Side-chain mutations in a minibinder against a bacterial DUF1330 protein

The target was a bacterial protein containing a DUF1330 domain. Its binding site spanned helices, strands and a loop, and the starting design was a 74-residue minibinder.

Target sequence: MVGRVGFGANAKQKEATMNSEDKFYMLNALWFKPDGGREKYQEYLRAAGPIVLRFGGRPLPSFKPFKAVIGKFDADLIFFVEWPSWTVFKQFMADPDYQAIVHLREEAITDSLLIRCQRLD

Starting binder: GKIIAKNQEAGNRPTVFNEDDEEDVEDFALFVAPESRSALRKAFRKVKSGEKKSVDVKLKGISGRIVTYTLYRE

Computed backbone of the complex, before any changes:
Amino acid sequence: MVGRVGFGANAKQKEATMNSEDKFYMLNALWFKPDGGREKYQEYLRAAGPIVLRFGGRPLPSFKPFKAVIGKFDADLIFFVEWPSWTVFKQFMADPDYQAIVHLREEAITDSLLIRCQRLD
Amino acid sequence: GKIIAKNQEAGNRPTVFNEDDEEDVEDFALFVAPESRSALRKAFRKVKSGEKKSVDVKLKGISGRIVTYTLYRE
Repeated sequence: MVGRVGFGANAKQKEATMNSEDKFYMLNALWFKPDGGREKYQEYLRAAGPIVLRFGGRPLPSFKPFKAVIGKFDADLIFFVEWPSWTVFKQFMADPDYQAIVHLREEAITDSLLIRCQRLD
Repeated sequence: GKIIAKNQEAGNRPTVFNEDDEEDVEDFALFVAPESRSALRKAFRKVKSGEKKSVDVKLKGISGRIVTYTLYRE
């Protein structure tokens, strides 16, 4: 069998090219609006939670960052949501019930990070 | 190189795209309403190609809120 031209050039790619069918973890880091943002985010969670669960998303424990011991990080809340796959997450994002309430999230926060993570162990 | 997408409203952390990885733009597009995705892609291409140093684009998010983003090369 003759190999393709350039095939060996990919031998050094990093450990994982994220497959859309692999389980992944979405890191959420949130900065709340100063006047009522935390409360609005709780309203969002109450509305979004059942939808997240219906698609198989699993929210993991949330944490309040107290103090950056080294470096700079001042988010108000961090947590992961475990998702069965990127394909499922995209279906969740497109769901009409979710889209009807996603504005609550934007109303609650001044900023956020959404970071697609793969578990290493 | 890096292309930055900065929300013009205060308090946002900019999104960073690797200019050689079009998947970064497509992942961001999940949070953009379908009718605004073409505008997002056009703005990205203009900055990537060097046609413009900076592009302001109005994007409708999936929530329906319209926000102006500035895209530029870092």

The target's helices contributed W86, F89, K90, M93, Q99, V102, H103 and E106 to the site, its strands W31, D111, L113 and L114, and a loop D74. Initially, binder R13 lay near W31, the first helix presented D27, L30 and F31 to the region around W86 and M93, and binder I62 and S63 faced V102, H103 and E106.

All structures and outcomes were computed rather than measured, and real binding may differ. Every mutation was in the binder, and each candidate was compared with its parent, the best design up to that point.

1. R13->I + D27->N ranked about the same as the starting design, which remained the parent. Loop residue R13 had formed salt bridges with target D74 and D111 and a backbone hydrogen bond to D111. Isoleucine kept only the packing against target W31 and L113, N27 still met target W86, and the pose shifted. The salt bridges therefore seemed dispensable, although the second mutation or the shift could have masked a cost.

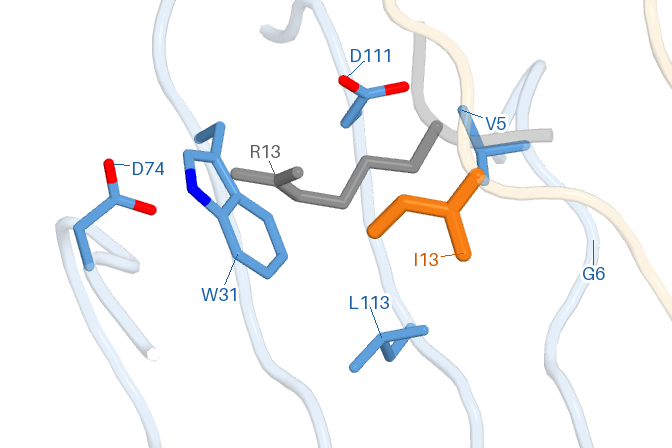
R13->I near target W31, D74, D111 and L113, with the old side chain in gray, the new one in orange and target residues in blue. These views use one predicted model apiece and draw its polar contacts as dashes; the text follows the consensus of the predictions, so the two can differ.

2. With N12->K + G61->R, predicted affinity increased, and both mutations were carried forward. Loop residue N12 had only grazed target D111, whereas lysine lay against T110 and D111 and hydrogen-bonded to the T110 backbone. On the third strand, arginine added a salt bridge to target E106 where glycine had made no lasting contact. Both long, positive side chains suited their acidic surroundings, and either could have supplied the gain.

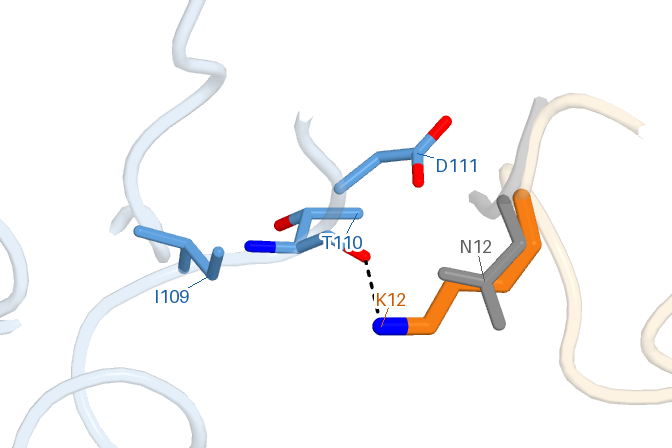
N12->K beside target I109, T110 and D111.

3. A10->G + R65->K was superior by the score and became the parent. Loop position 10 had no persistent contact with the target before or after. On the fourth strand, R65 had only brushed target E106, while lysine rested against it and formed a salt bridge. That pairing may have helped, though an effect of glycine on the loop could not be excluded.

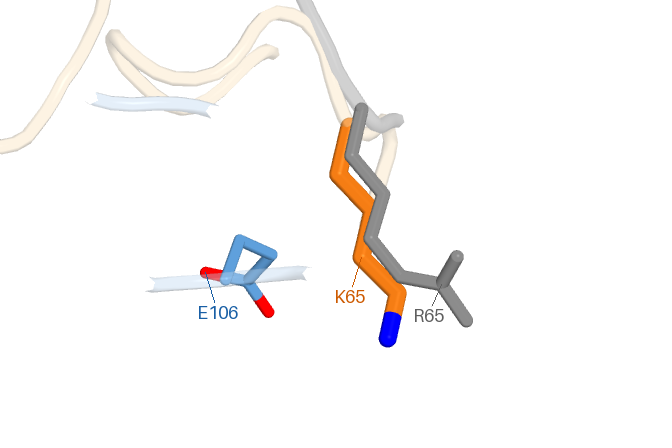
R65->K next to target E106.

4. L30->W + F31->M was predicted to destabilize the complex substantially and was discarded. In the first helix, L30 had contacted target W86 and K90, but tryptophan reached only K90. Methionine retained the contacts of F31 with target F89 and M93 and lost L114. Binder D27 also lost a hydrogen bond that it made to W86 in the parent. Binder I62 gained contact with M93, yet the pair apparently fitted this largely hydrophobic surface less well despite remaining nonpolar.

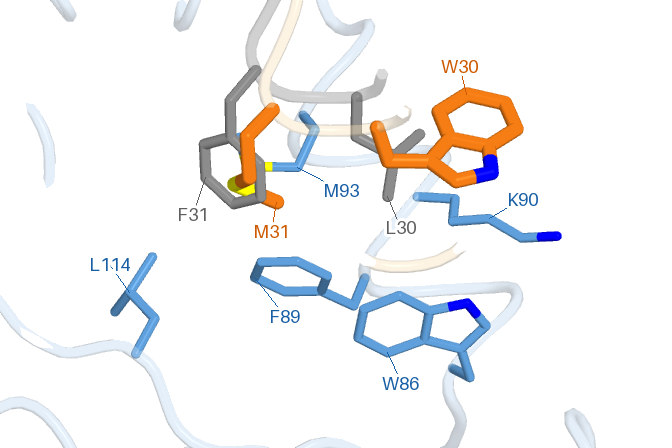
L30->W + F31->M among target W86, F89, K90, M93 and L114.

5. D27->Y + F31->Y ranked far worse, leaving the parent in place. Y27 still lay against target W86 but lost the hydrogen bond to it, and a hydrogen bond replaced the aspartate's salt bridge with target R116. Y31 kept target M93 and L114 but lost F89, perhaps because a hydroxyl was poorly accommodated among nonpolar side chains. Binder K65 also stopped packing against target E106.

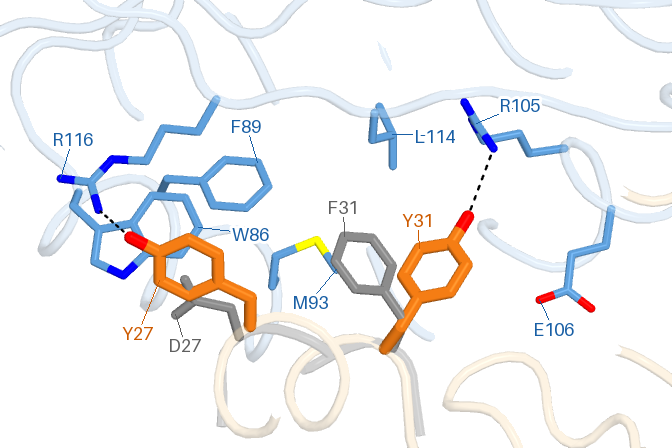
D27->Y + F31->Y with target W86, F89, M93, L114 and R116.

6. Predicted affinity fell sharply for F31->I + S63->K, which was not kept. In the parent, F31 had contacted target F89, M93 and L114, and loop residue S63 had sat against target H103 and E106. The candidate could not be placed reliably on the target, so its contacts were unknown. Losing the aromatic ring and crowding the serine's position were both plausible causes.

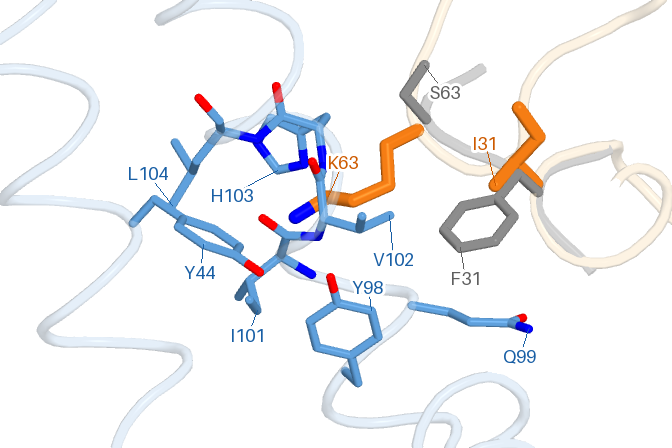
S63->K + F31->I overlaid on the parent's pose, near target Q99, V102 and H103.

7. R13->K + D27->E was inferior by the score and was dropped, although it conserved both charges. K13 preserved the contacts with target W31, D111 and L113 but lost the salt bridge to D74. The longer E27 kept the packing against target W86 and the salt bridge to R116, without the hydrogen bond to W86. Side-chain shape and reach thus appeared to matter at one or both positions.

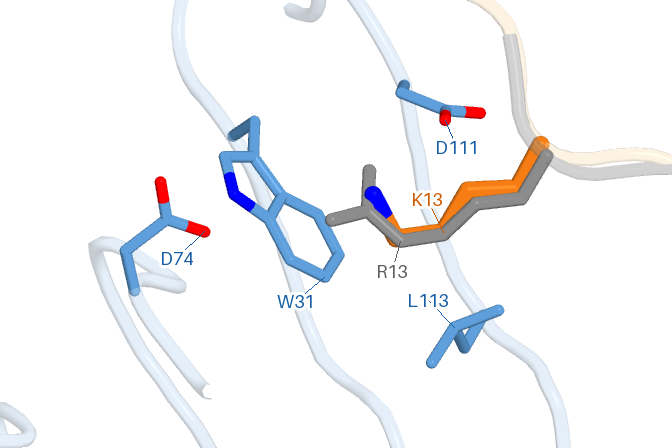
R13->K with target W31, D74, D111 and L113.

8. E9->Q + R61->G was predicted to bind worse, and the parent stood. Neither residue at loop position 9 engaged the target consistently, while restoring glycine at position 61 removed a salt bridge to target E106. That loss was the likelier cause and supported a contribution from R61 in candidate 2, without isolating it.

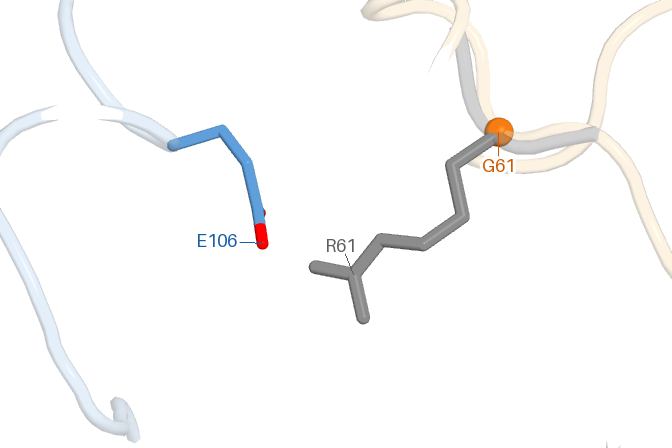
R61->G beside target E106.

9. K12->E + S63->V ranked much worse and was rejected. The parent's K12 had contacted target T110 and D111, and its S63 had met H103 and E106, but the candidate's placement was too uncertain to assign new contacts. On chemical grounds, glutamate could have been repelled by D111, and valine offered no hydroxyl to the polar residues around position 63.

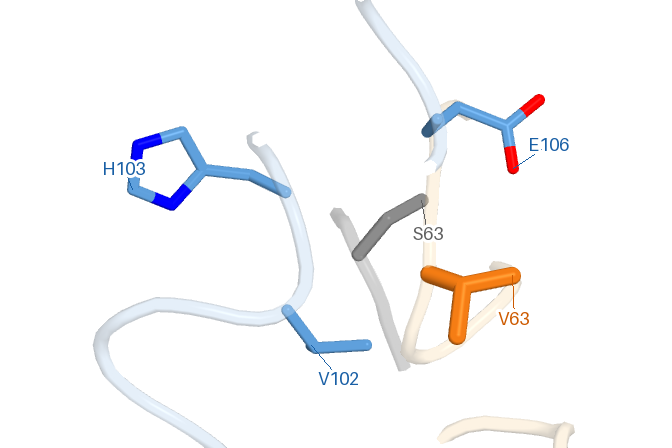
S63->V overlaid on the parent's pose, with target V102, H103 and E106.

10. A5->V + R13->F was predicted to stabilize the complex and became the parent. Position 5, on the first strand, made no sustained target contact in either form. F13 kept the packing against target W31 and L113 and gave up the arginine's bonds to D74 and D111. Binder K12 left its earlier position against T110 and D111 to lie on W31, taking over the salt bridge to D74 and the backbone hydrogen bond to D111. The loop seemed to benefit from dividing the work between an aromatic ring and a neighboring positive charge, although V5 may also have contributed.

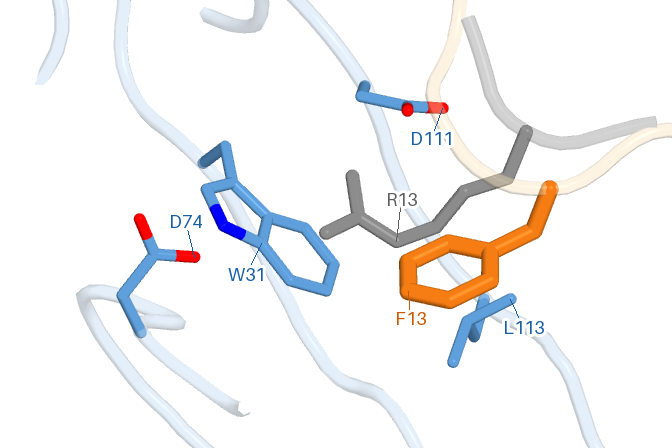
R13->F among target W31, D74, D111 and L113.

11. For G11->Y + S63->N, predicted affinity decreased greatly, and neither mutation was retained. Tyrosine made fuller contact with target D111 than glycine had. Asparagine stayed against target H103 and E106 but lacked the hydrogen bond to E106 that serine made in this parent. That loss may have mattered, as may the removal of a flexible glycine from the loop carrying K12 and F13.

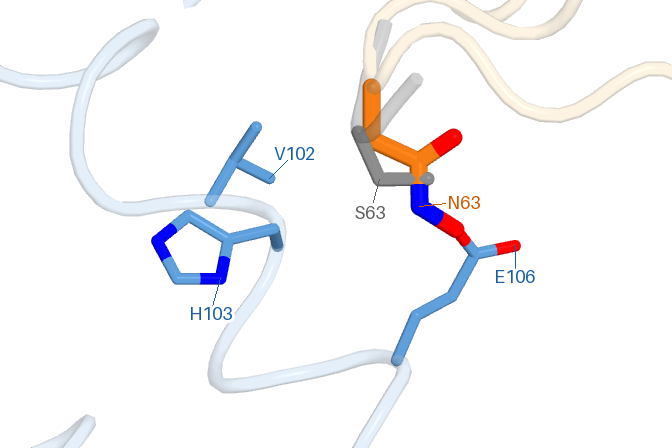
S63->N near target V102, H103 and E106.

12. D27->W + F31->I was markedly inferior by the score and was set aside. Tryptophan lay against both target W86 and R116, where this parent's aspartate contacted only W86. Isoleucine, however, lost target F89 and L114 and only skimmed M93. Its short, branched side chain probably could not span the patch covered by phenylalanine, though tryptophan may have shared the blame.

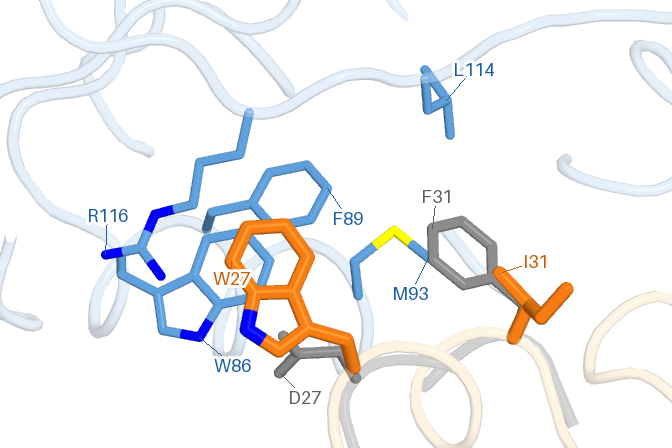
D27->W + F31->I with target W86, F89, M93, L114 and R116.

13. F13->Y + L30->S ranked worse, so the parent was unchanged. Tyrosine contacted target W31 and L113 as phenylalanine had, although binder K12 lost its contact with W31. Serine no longer reached target W86 and approached K90 and M93 only marginally. The loss of leucine's hydrophobic bulk offered the simplest explanation, but the tyrosine could not be assumed harmless.

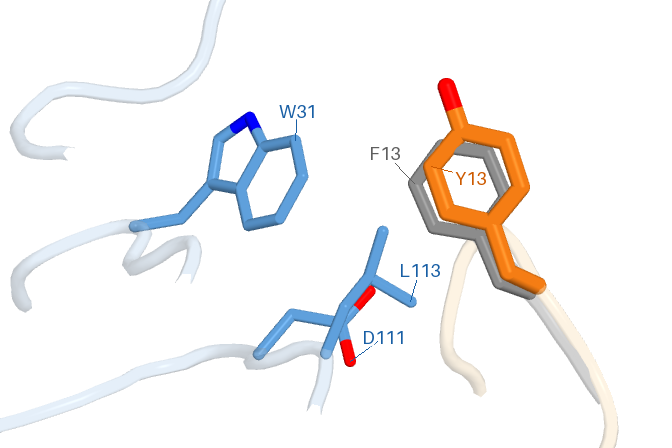
F13->Y beside target W31, D111 and L113.

14. L30->Y + F31->H was predicted to bind far worse and was not carried forward. Y30 kept target K90 but lost W86, as tryptophan had in candidate 4. The smaller, more polar ring of H31 retained only target M93, losing F89 and L114. Aromatic character alone appeared insufficient for this pair of helix positions.

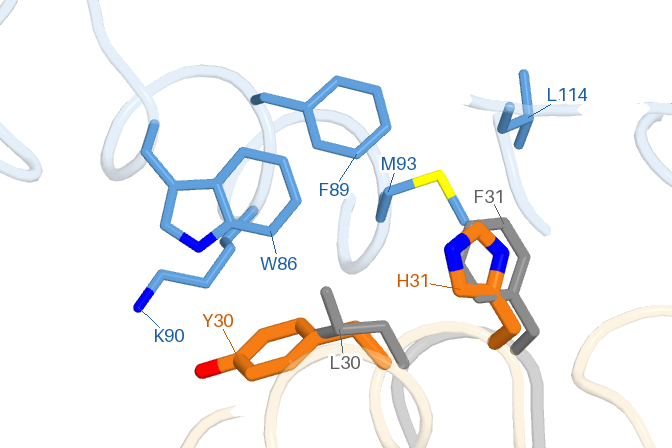
L30->Y + F31->H against target W86, F89, K90, M93 and L114.

15. A large decrease in predicted affinity followed K12->N + R61->F, and the parent was kept. Asparagine preserved the contact with target W31 and the backbone hydrogen bond to D111, adding another hydrogen bond to D111, but lost the salt bridge to D74. F61 disengaged from target E106, and binder S63 lost its H103 contact and its hydrogen bond to E106. Binder F13 gained target F73, and binder K65 regained a salt bridge to E106, but these apparently did not offset removing two positive charges.

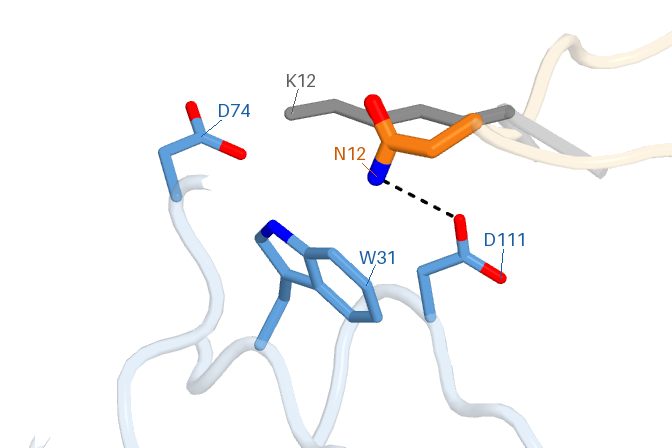
K12->N with target W31, D74 and D111.

16. F13->M + K65->H was predicted to destabilize the complex and was discarded. Methionine kept target L113 but lost W31, suggesting that a flexible chain covered the tryptophan less well than a flat ring. Position 65 made only glancing contact with target E106, both as this parent's lysine and as histidine, so the contacts did not reveal its share.

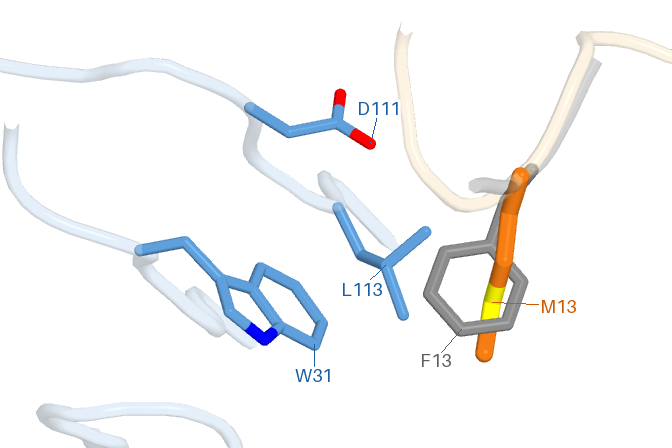
F13->M near target W31, D111 and L113.

Candidate 10 was the best design overall. It carried A5->V + A10->G + N12->K + R13->F + G61->R + R65->K, ranked far better than the start, and had a confidently predicted interface.

Final binder: GKIIVKNQEGGKFPTVFNEDDEEDVEDFALFVAPESRSALRKAFRKVKSGEKKSVDVKLKRISGKIVTYTLYRE

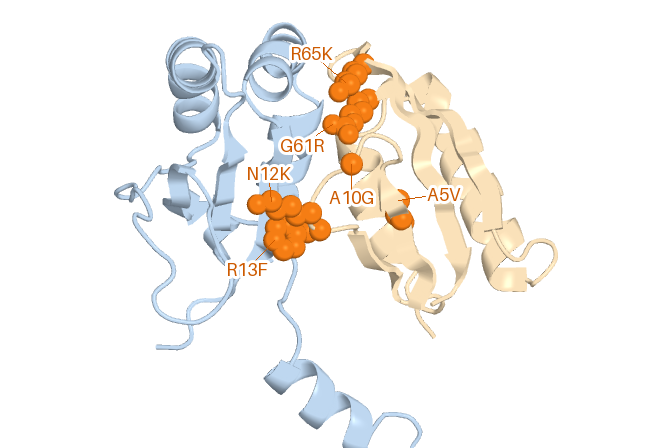
The final complex, with the target in pale blue, the binder in pale orange and side chains that differ from the start as orange spheres.

Because mutations came in pairs, preferences at single positions remained inferences. In the binder's first helix, the predictions favored F31 across target F89, M93 and L114, L30 against W86 and K90, and a short acidic D27 beside W86. Every candidate that replaced F31 ranked far worse, and neither aromatic residues nor serine at position 30 maintained contact with W86.

In the loop, the predictions favored phenylalanine at binder position 13 over target W31 and L113, with lysine at position 12 pairing with D74 and making a backbone hydrogen bond to D111. Around target E106, they favored a positive R61 and a small, hydrogen-bonding S63 that also met H103. Binder I62, never varied, supplied a hydrophobic contact with target V102, while the contact from K65 was inconsistent. The main changes to avoid, by these predictions, were replacing F31 or L30, enlarging S63, and removing the positive charges that faced target D74 and E106.